# Fitting a minibinder to dUTP diphosphatase

The binder covers a stretch of strands and nearby loops on dUTP diphosphatase, where a hydrophobic patch lies beside polar and positively charged side chains.

Target sequence: MKTRGFEVVKTENRKFAAETISLPLRGDKGSAGYDFFSNETVDIAPLKQHIFWTDVKSYMLEDEVLKVYIRSSVGIKKGLVLSNGTGIIDASYYNNPGNDGNIGIAIRNQSGENVRVEKGERIAQGIFEKYLLADEDNVANEARIGGVGSTGR

Starting binder, 75 residues: MSGFTVDELILKSQDAEVFYQLNPGYPEEAERRVEEALEALREYGATEEMIELARRSMKEGDYAAGDEVDRRLRQ

The two are predicted to dock like this:
């Protein structure tokens, strides 16, 4: 029975079809975060950003969210940030018809120098959390709220 | 001339790219942001060749094309 986890996206939606994709892993049994790995070596110039396609999709219960945070190993030490701050991945992103749920981690170089990210480097971590709904989400309207279009909302 | 600096044009183009690539459920808004970034480049004086490179960068993820546009903007 599947409740939450990670899968590789369908072949036609992969950006790195020739690579063996490492699914996110916790550093140890006490860690809350699942580490995402870079599938490529890239140099990011100052002010530039790069989308690190993981070729990984995530499923979860409808009242759960996967929050993505920059890792200190690239954030503090290299001056890289998530382009949107904390990433929000909800259950409806999984298997979406546009990209099958392929998680992309957009990272900007805020340092004054070129920054290299190596293939296999841990760049971000994801934490599964439950979330709550505000009043009147369900009472005012019996239609489905949040539907299939919640990705990128 | 445009009201944008070179750095602002670069950031505007990259924000359009990120939205386009990461929000497959919002194709109309994604196209609007791309066209807005391209228009800002035109107002700054970008050539049609640069516009084609920028569009390819934003819609196809062609980083080399985007880097070339940025290089030309800074000269």
């Amino acid at each position: 029975m599947k409740t939450r986890g990670f899968e590789v996206v369908k072949t036609e939606n992969r950006k790195f079809a020739a690579e063996t994709i490492s699914l996110p892993l916790r550093g140890d049994k006490g860690s809350a975060g699942y580490d995402f790995f870079s599938n490529e070596t890239v140099d990011i110039a100052p002010l530039k950003q790069h989308i690190f396609w993981t070729d990984v999709k995530s499923y979860m219960l409808e009242d759960e969210v996967l929050k993505v945070y920059i890792r200190s190993s690239v954030g503090i030490k290299k001056g890289l940030v998530l382009s949107n701050g904390t990433g929000i991945i909800d259950a409806s992103y999984y298997n979406n018809p546009g990209n099958d749920g392929n998680i992309g981690i957009a990272i900007r170089n805020q340092s004054g120098e070129n920054v290299r990210v190596e293939k296999g480097e841990r760049i971000a971590q994801g934490i599964f959390e439950k979330y709550l709904l505000a009043d009147e989400d369900n009472v005012a309207n019996e239609a489905r709220i949040g539907g299939v279009g919640s990705t990128g909302r | 001339m445009s009201g944008f600096t070179v750095d602002e044009l670069i950031l505007k183009s990259q924000d359009a790219e990120v939205f386009y690539q990461l929000n497959p459920g919002y194709p109309e808004e994604a196209e609007r942001r791309v066209e807005e970034a391209l228009e800002a480049l035109r107002e700054y004086g970008a050539t049609e060749e640069m516009i084609e490179l920028a569009r390819r960068s934003m819609k196809e993820g062609d980083y080399a094309a985007g880097d070339e546009v940025d290089r030309r903007l800074r000269q």

The binder's first helix crosses the target's hydrophobic I51, W53 and A106 and meets its K48, Q49 and R108. The fourth helix reaches target K48, H50 and I51.

All structures and outcomes here are a model's predictions, plausible but untested by experiment. Each variant is made from, and compared with, the template: the best design so far.

## The hydrophobic patch and its rim

Problem: Binder L22 rests against target W53 and G104. Binder Y63 touches target H50 and hydrogen-bonds to the I51 backbone, while binder R74 has no lasting contact. What does L22E/Y63N/R74E do?

Solution: Predicted binding is weaker, so the template stays. The binder shifts, E22 hydrogen-bonds to target N84, and binder V18 leaves target I51 and A106, although N63 keeps the backbone bond. A charge probably suits the hydrophobic patch poorly.

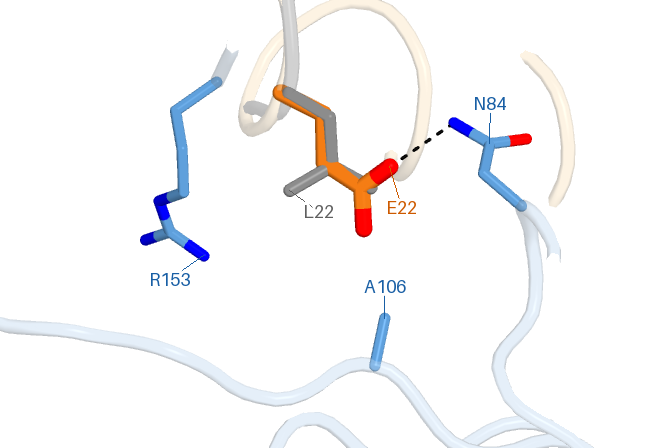
L22E near target N84 and A106, with the old binder laid onto the new pose, the old side chain gray, the new one orange and target residues blue. Each close-up shows one of several predicted models, with close polar atoms joined by dashes; the discussion ignores those that don't recur across predictions.

Problem: L22F/Y26R puts a ring in place of the leucine touching target W53 and G104, and changes a loop tyrosine with no steady partner. How does it fare?

Solution: Computed binding goes down sharply, and the model cannot place the binder reliably. Phenylalanine may be too bulky, though the loop edit could contribute.

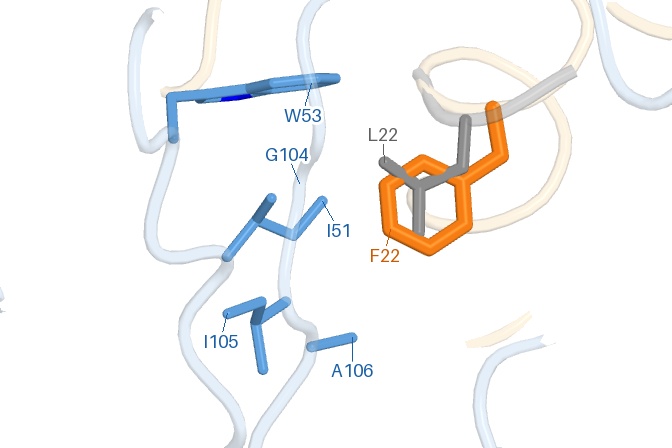
L22F with target I51, W53, G104 and A106.

Problem: Binder Q21 lies against target I51 and W53. What happens when Q21F/L22Q/Y63N changes it along with the residues facing target G104 and H50?

Solution: This is expected to be a weaker binder. F21 keeps the same partners, but the pose moves, Q22 meets target N84, and binder V18 again loses target I51 and A106. A polar residue at 22 may anchor the helix poorly, but both shifted variants also share Y63N.

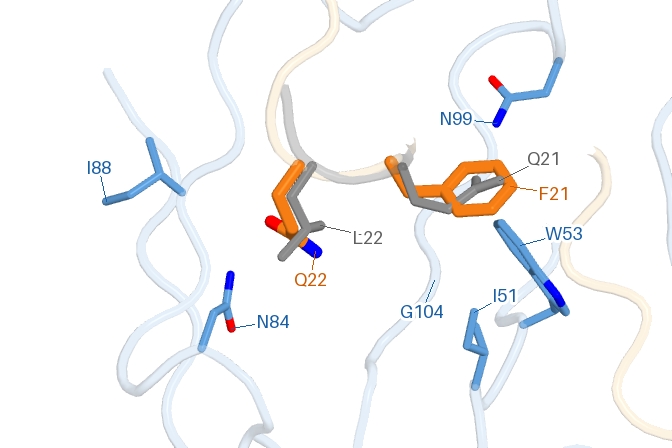
L22Q and Q21F near target I51, W53 and N84, with the old binder laid onto the new pose.

Problem: In the binder's loop, P24 touches target Y93 and N96. What follows from P24L/Y63N, which also replaces the ring beside target H50?

Solution: Computed binding goes down. The binder shifts, L24 finds no lasting partner, and N63 only grazes target H50. The original rings may help hold the pose even when binder L22 is intact.

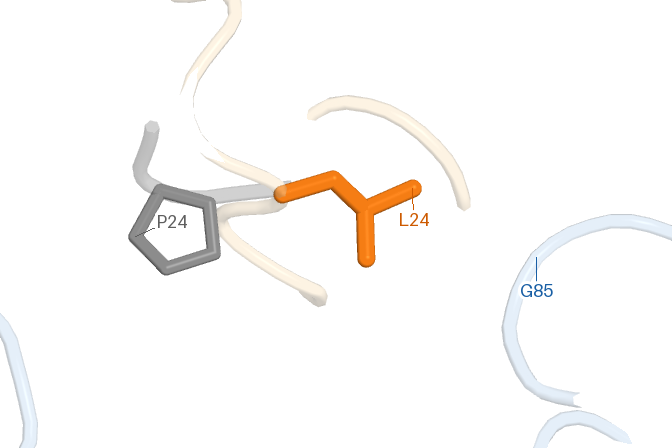
P24L and target G85, with the old binder laid onto the new pose.

## The charged edge

Problem: Binder D15, in the first helix, forms a salt bridge with target R108, as D70 in the fourth does with target K48. What comes of D15I/D70S?

Solution: Predicted binding is much weaker, with no dependable pose. Removing acids that face positive charges is the likely cause, though their separate shares are unknown.

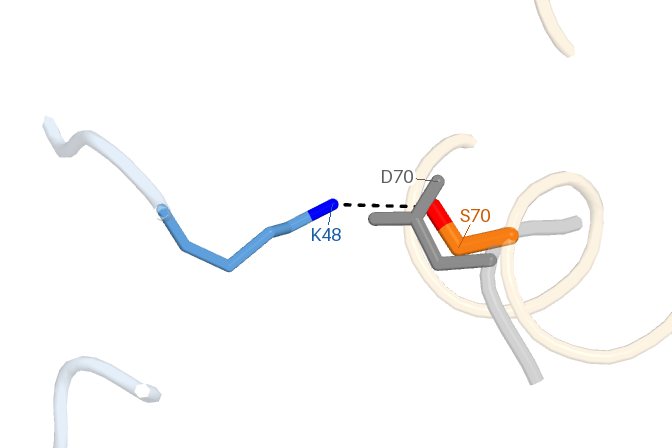
D70S beside target K48.

Problem: Binder Q14 lies along target K48 and Q49, hydrogen-bonding with the latter. Binder I10 just brushes that lysine, and Y26 has no stable contact. What about I10F/Q14K/Y26F?

Solution: A far weaker binder is expected, and its placement is uncertain. K14 plausibly disrupts the hydrogen bonds while bringing positive charge to an already positive edge.

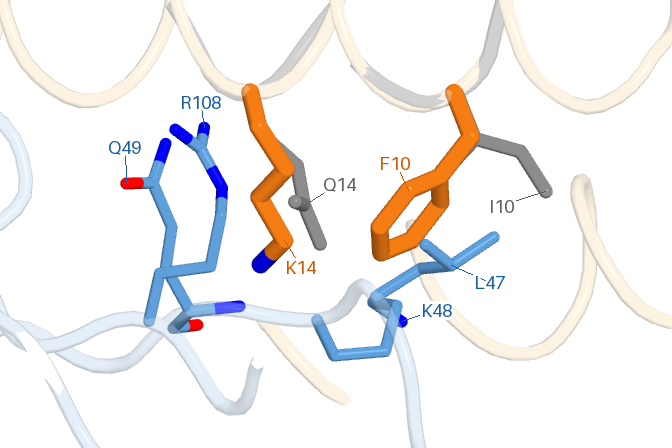
Q14K and I10F near target L47, K48, Q49 and R108, with the variant laid onto the template's pose.

## The end of the first helix and its loop

Problem: P24Q/G66Y replaces the proline against target Y93 and N96, plus a fourth-helix glycine with no regular partner. Which way does the prediction move?

Solution: Computed binding goes down. Q24 only skims the target around Y93 and N96, and Y66 gains no steady contact. Binder I10 and L11 settle against target K48 and L47, apparently without making up for the looser loop.

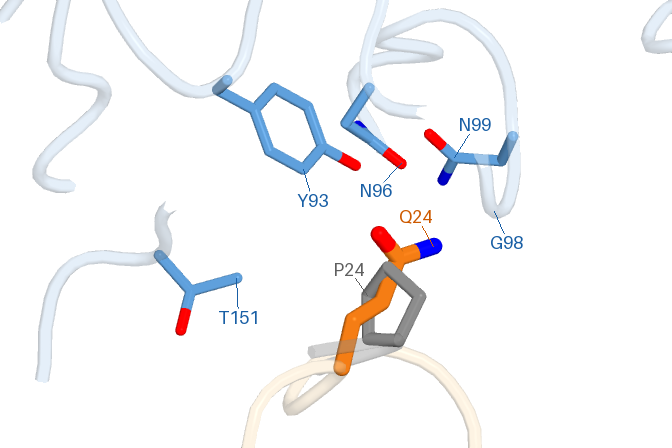
P24Q with target Y93, N96, G98 and N99.

Problem: I10V/L22A/R74V shortens the binder's light contact with target K48, its leucine on target W53 and G104, and an unengaged arginine. What is the result?

Solution: Predicted binding is far weaker, and no trustworthy pose emerges. Alanine may be too small to cover the patch, although the edits are not separated.

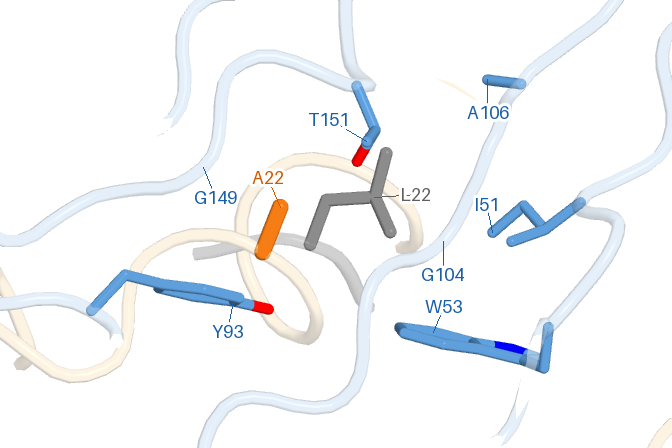
L22A with target I51, W53, G104 and A106.

Problem: Suppose the side chains grow instead. How does L22W/P24L do, replacing the leucine at target W53 and G104 and the proline at target Y93 and N96?

Solution: Computed binding drops steeply, leaving the arrangement unresolved. Tryptophan may overfill the leucine's space, and P24L has already appeared in a variant with weaker predicted binding.

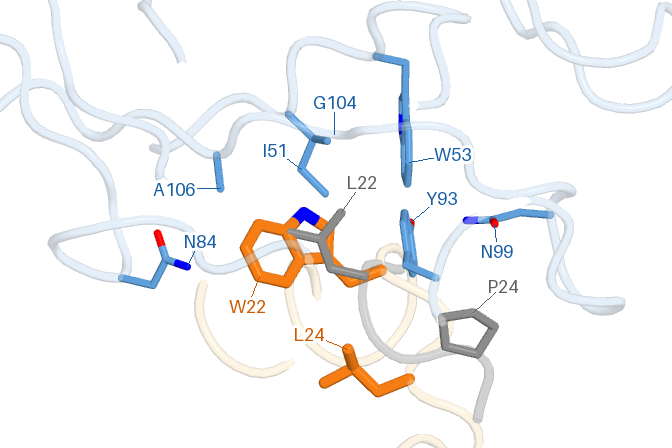
L22W and P24L with target W53, Y93 and G104.

Problem: L22P/Y26W exchanges that same leucine on target W53 for proline and enlarges the uninvolved loop tyrosine. What should we expect?

Solution: The variant is expected to be a much weaker binder, with no convincing placement. Proline lacks both leucine's reach and a backbone hydrogen-bond donor, so it may distort the helix end.

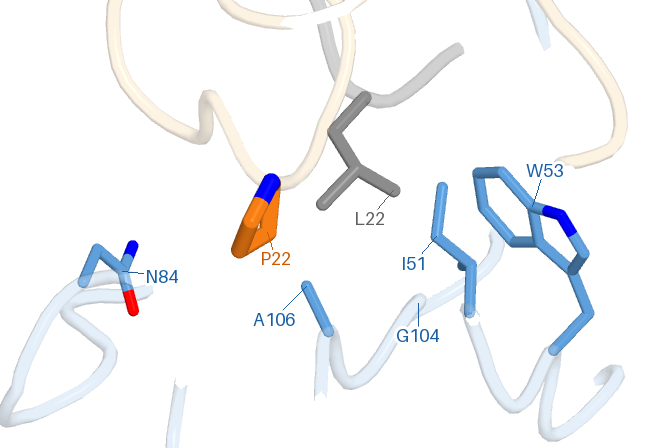
L22P with target I51, W53 and G104.

## Along the first helix

Problem: D15Y/N23S changes the binder's salt-bridge partner for target R108 and a loop asparagine without a persistent contact. What does the model make of it?

Solution: Computed binding goes far down, and the pose is undetermined. As with D15I, a larger, uncharged residue replaces the acid, suggesting that charge or compactness matters here.

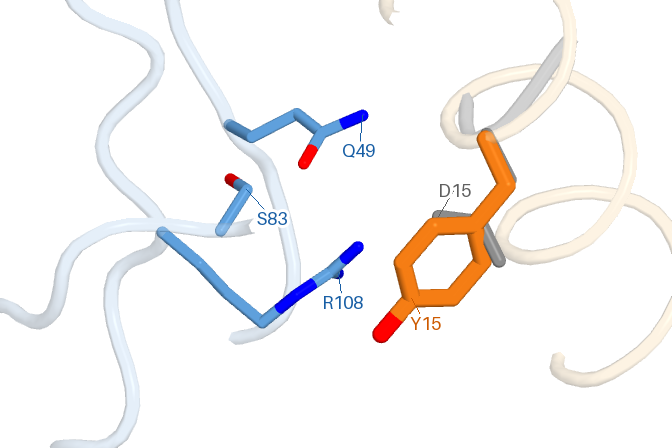
D15Y with target Q49, S83 and R108.

Problem: D15N/L22I/R74L puts close chemical relatives opposite target R108 and the target's W53 and G104, and replaces the unengaged arginine. How does it compare?

Solution: Predicted binding is weaker. N15 hydrogen-bonds to target Q49 but loses the salt bridge, while I22 touches target I51 and W53 but leaves G104. Either the lost charge or the altered branching could be responsible.

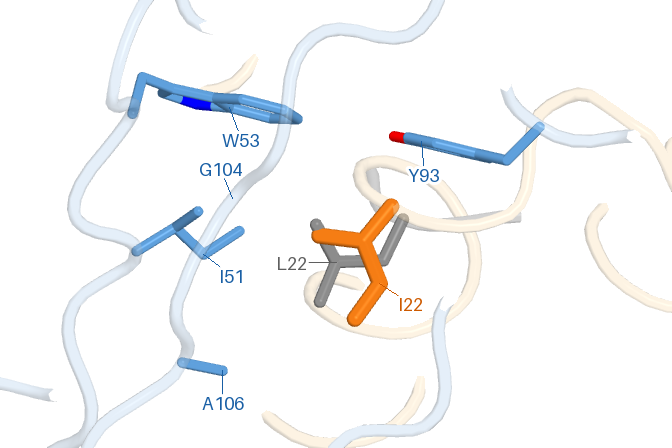
L22I with target I51, W53 and G104.

Problem: Binder Q21 and L22 together cover target I51, W53 and G104. What if both become aromatic, in Q21F/L22F?

Solution: Much weaker binding is predicted, without a reliable pose. Both variants containing L22F fare this way, which supports a size or shape limit at 22 without proving it. The template is still the starting design.

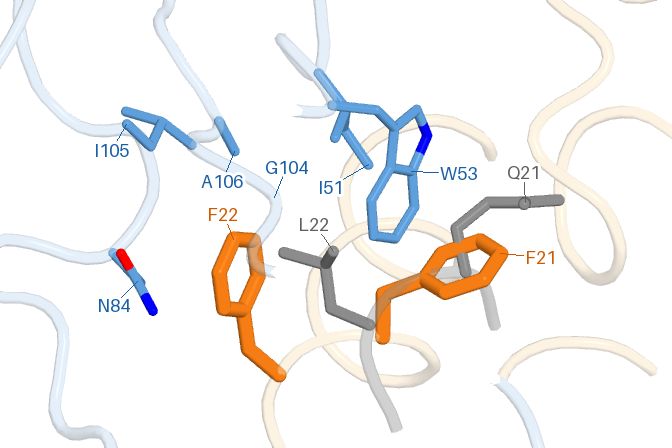
Q21F and L22F with target I51, W53 and G104.

## The interface margins

Problem: Neither loop residue Y26 nor A30, in the binder's second helix, holds on to the target. What does Y26K/A30G do?

Solution: Predicted binding is stronger, and this variant becomes the template. Neither new residue makes a steady contact, but binder E17 now hydrogen-bonds to target Q49 and leans on I51. The effect may be indirect; the contacts do not show how it arises.

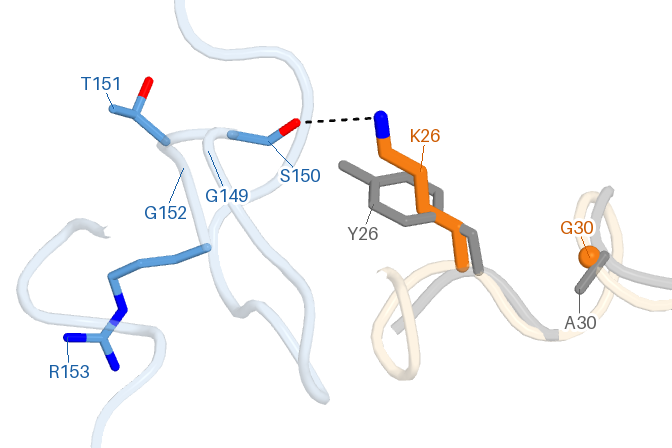
Y26K and A30G with target residues G149 through R153.

Problem: In the first helix, binder L11 only grazes target L47 and R108, while E17 has its new contacts with target Q49 and I51. What comes of L11D/E17Q?

Solution: Computed binding goes up, and both edits join the template. D11 forms a salt bridge with target R108, while Q17 merely brushes target I51. Binder I10 meets target K48 and binder D15 hydrogen-bonds to target Q49, though the backbone of binder Q14 loses its bond to that residue. The new charge pair probably outweighs the losses, but it is not tested alone.

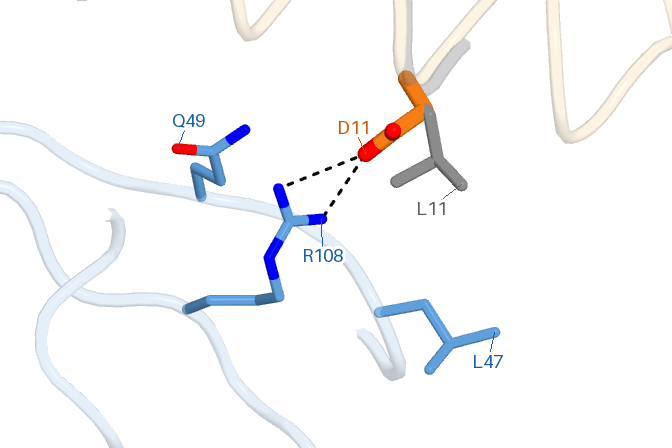
L11D with target L47, Q49 and R108.

Problem: Binder I10 now rests against target K48, whereas binder loop residues G3 and K26 have no lasting partners. How does G3N/I10L/K26R fare?

Solution: It is expected to be a stronger binder, and the edits are kept. L10 stays against target K48, N3 and R26 remain unengaged, and binder Q14 gains a hydrogen bond to the target's L47 backbone. The helix may sit more favorably, though no single edit can take the credit.

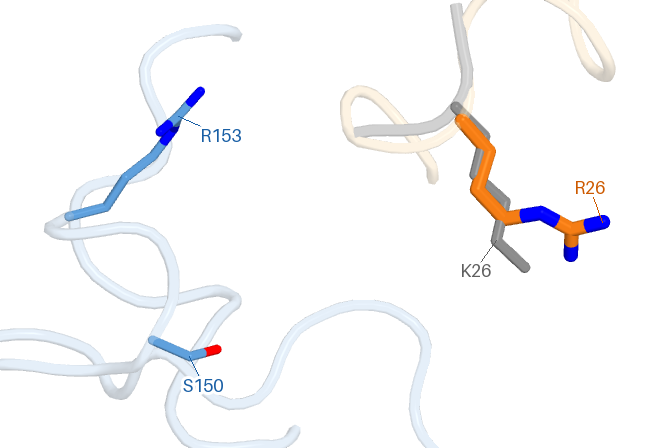
K26R with target S150 and R153.

## The whole interface

The best design carries G3N/I10L/L11D/E17Q/Y26R/A30G. Its predicted binding is far stronger than the starting design's, and its interface is modelled with confidence.

Final binder: MSNFTVDELLDKSQDAQVFYQLNPGRPEEGERRVEEALEALREYGATEEMIELARRSMKEGDYAAGDEVDRRLRQ

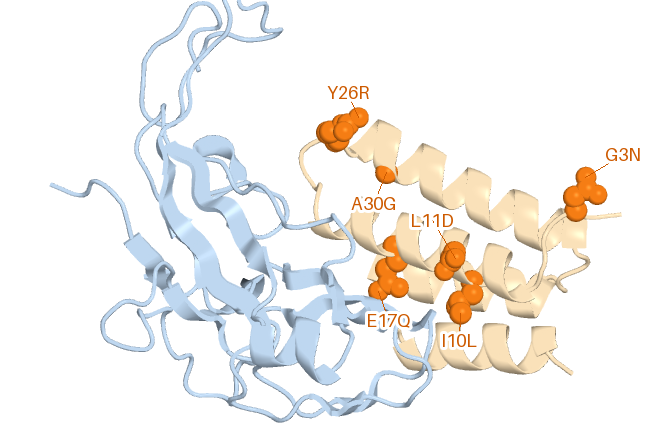
The final complex, with the target pale blue, the binder pale orange and side chains that differ from the start as orange spheres.

What, then, does this target want? At its charged edge, the predictions favor acids: binder D11 for target R108, and binder D67 and D70 for target K48, with an aliphatic side chain at binder position 10 alongside. Binder D15 ends up hydrogen-bonding to target Q49, and neutral binder Q14 to the target's L47 and Q49 backbone.

Over the hydrophobic patch, they favor binder V18 on target I51 and A106, binder Q21 on target I51 and W53, and binder L22 on target W53 and G104. At the rim, the rings of binder P24 and Y63 meet target Y93 and H50, respectively.

The predictions argue against changing the size, shape or polarity of binder L22, removing its neighbors' acidic groups at 15 and 70, putting lysine at 14, or replacing P24 or Y63, although each warning comes from combined edits. They favor keeping that core and adjusting its margins, including an added acid within reach of target R108.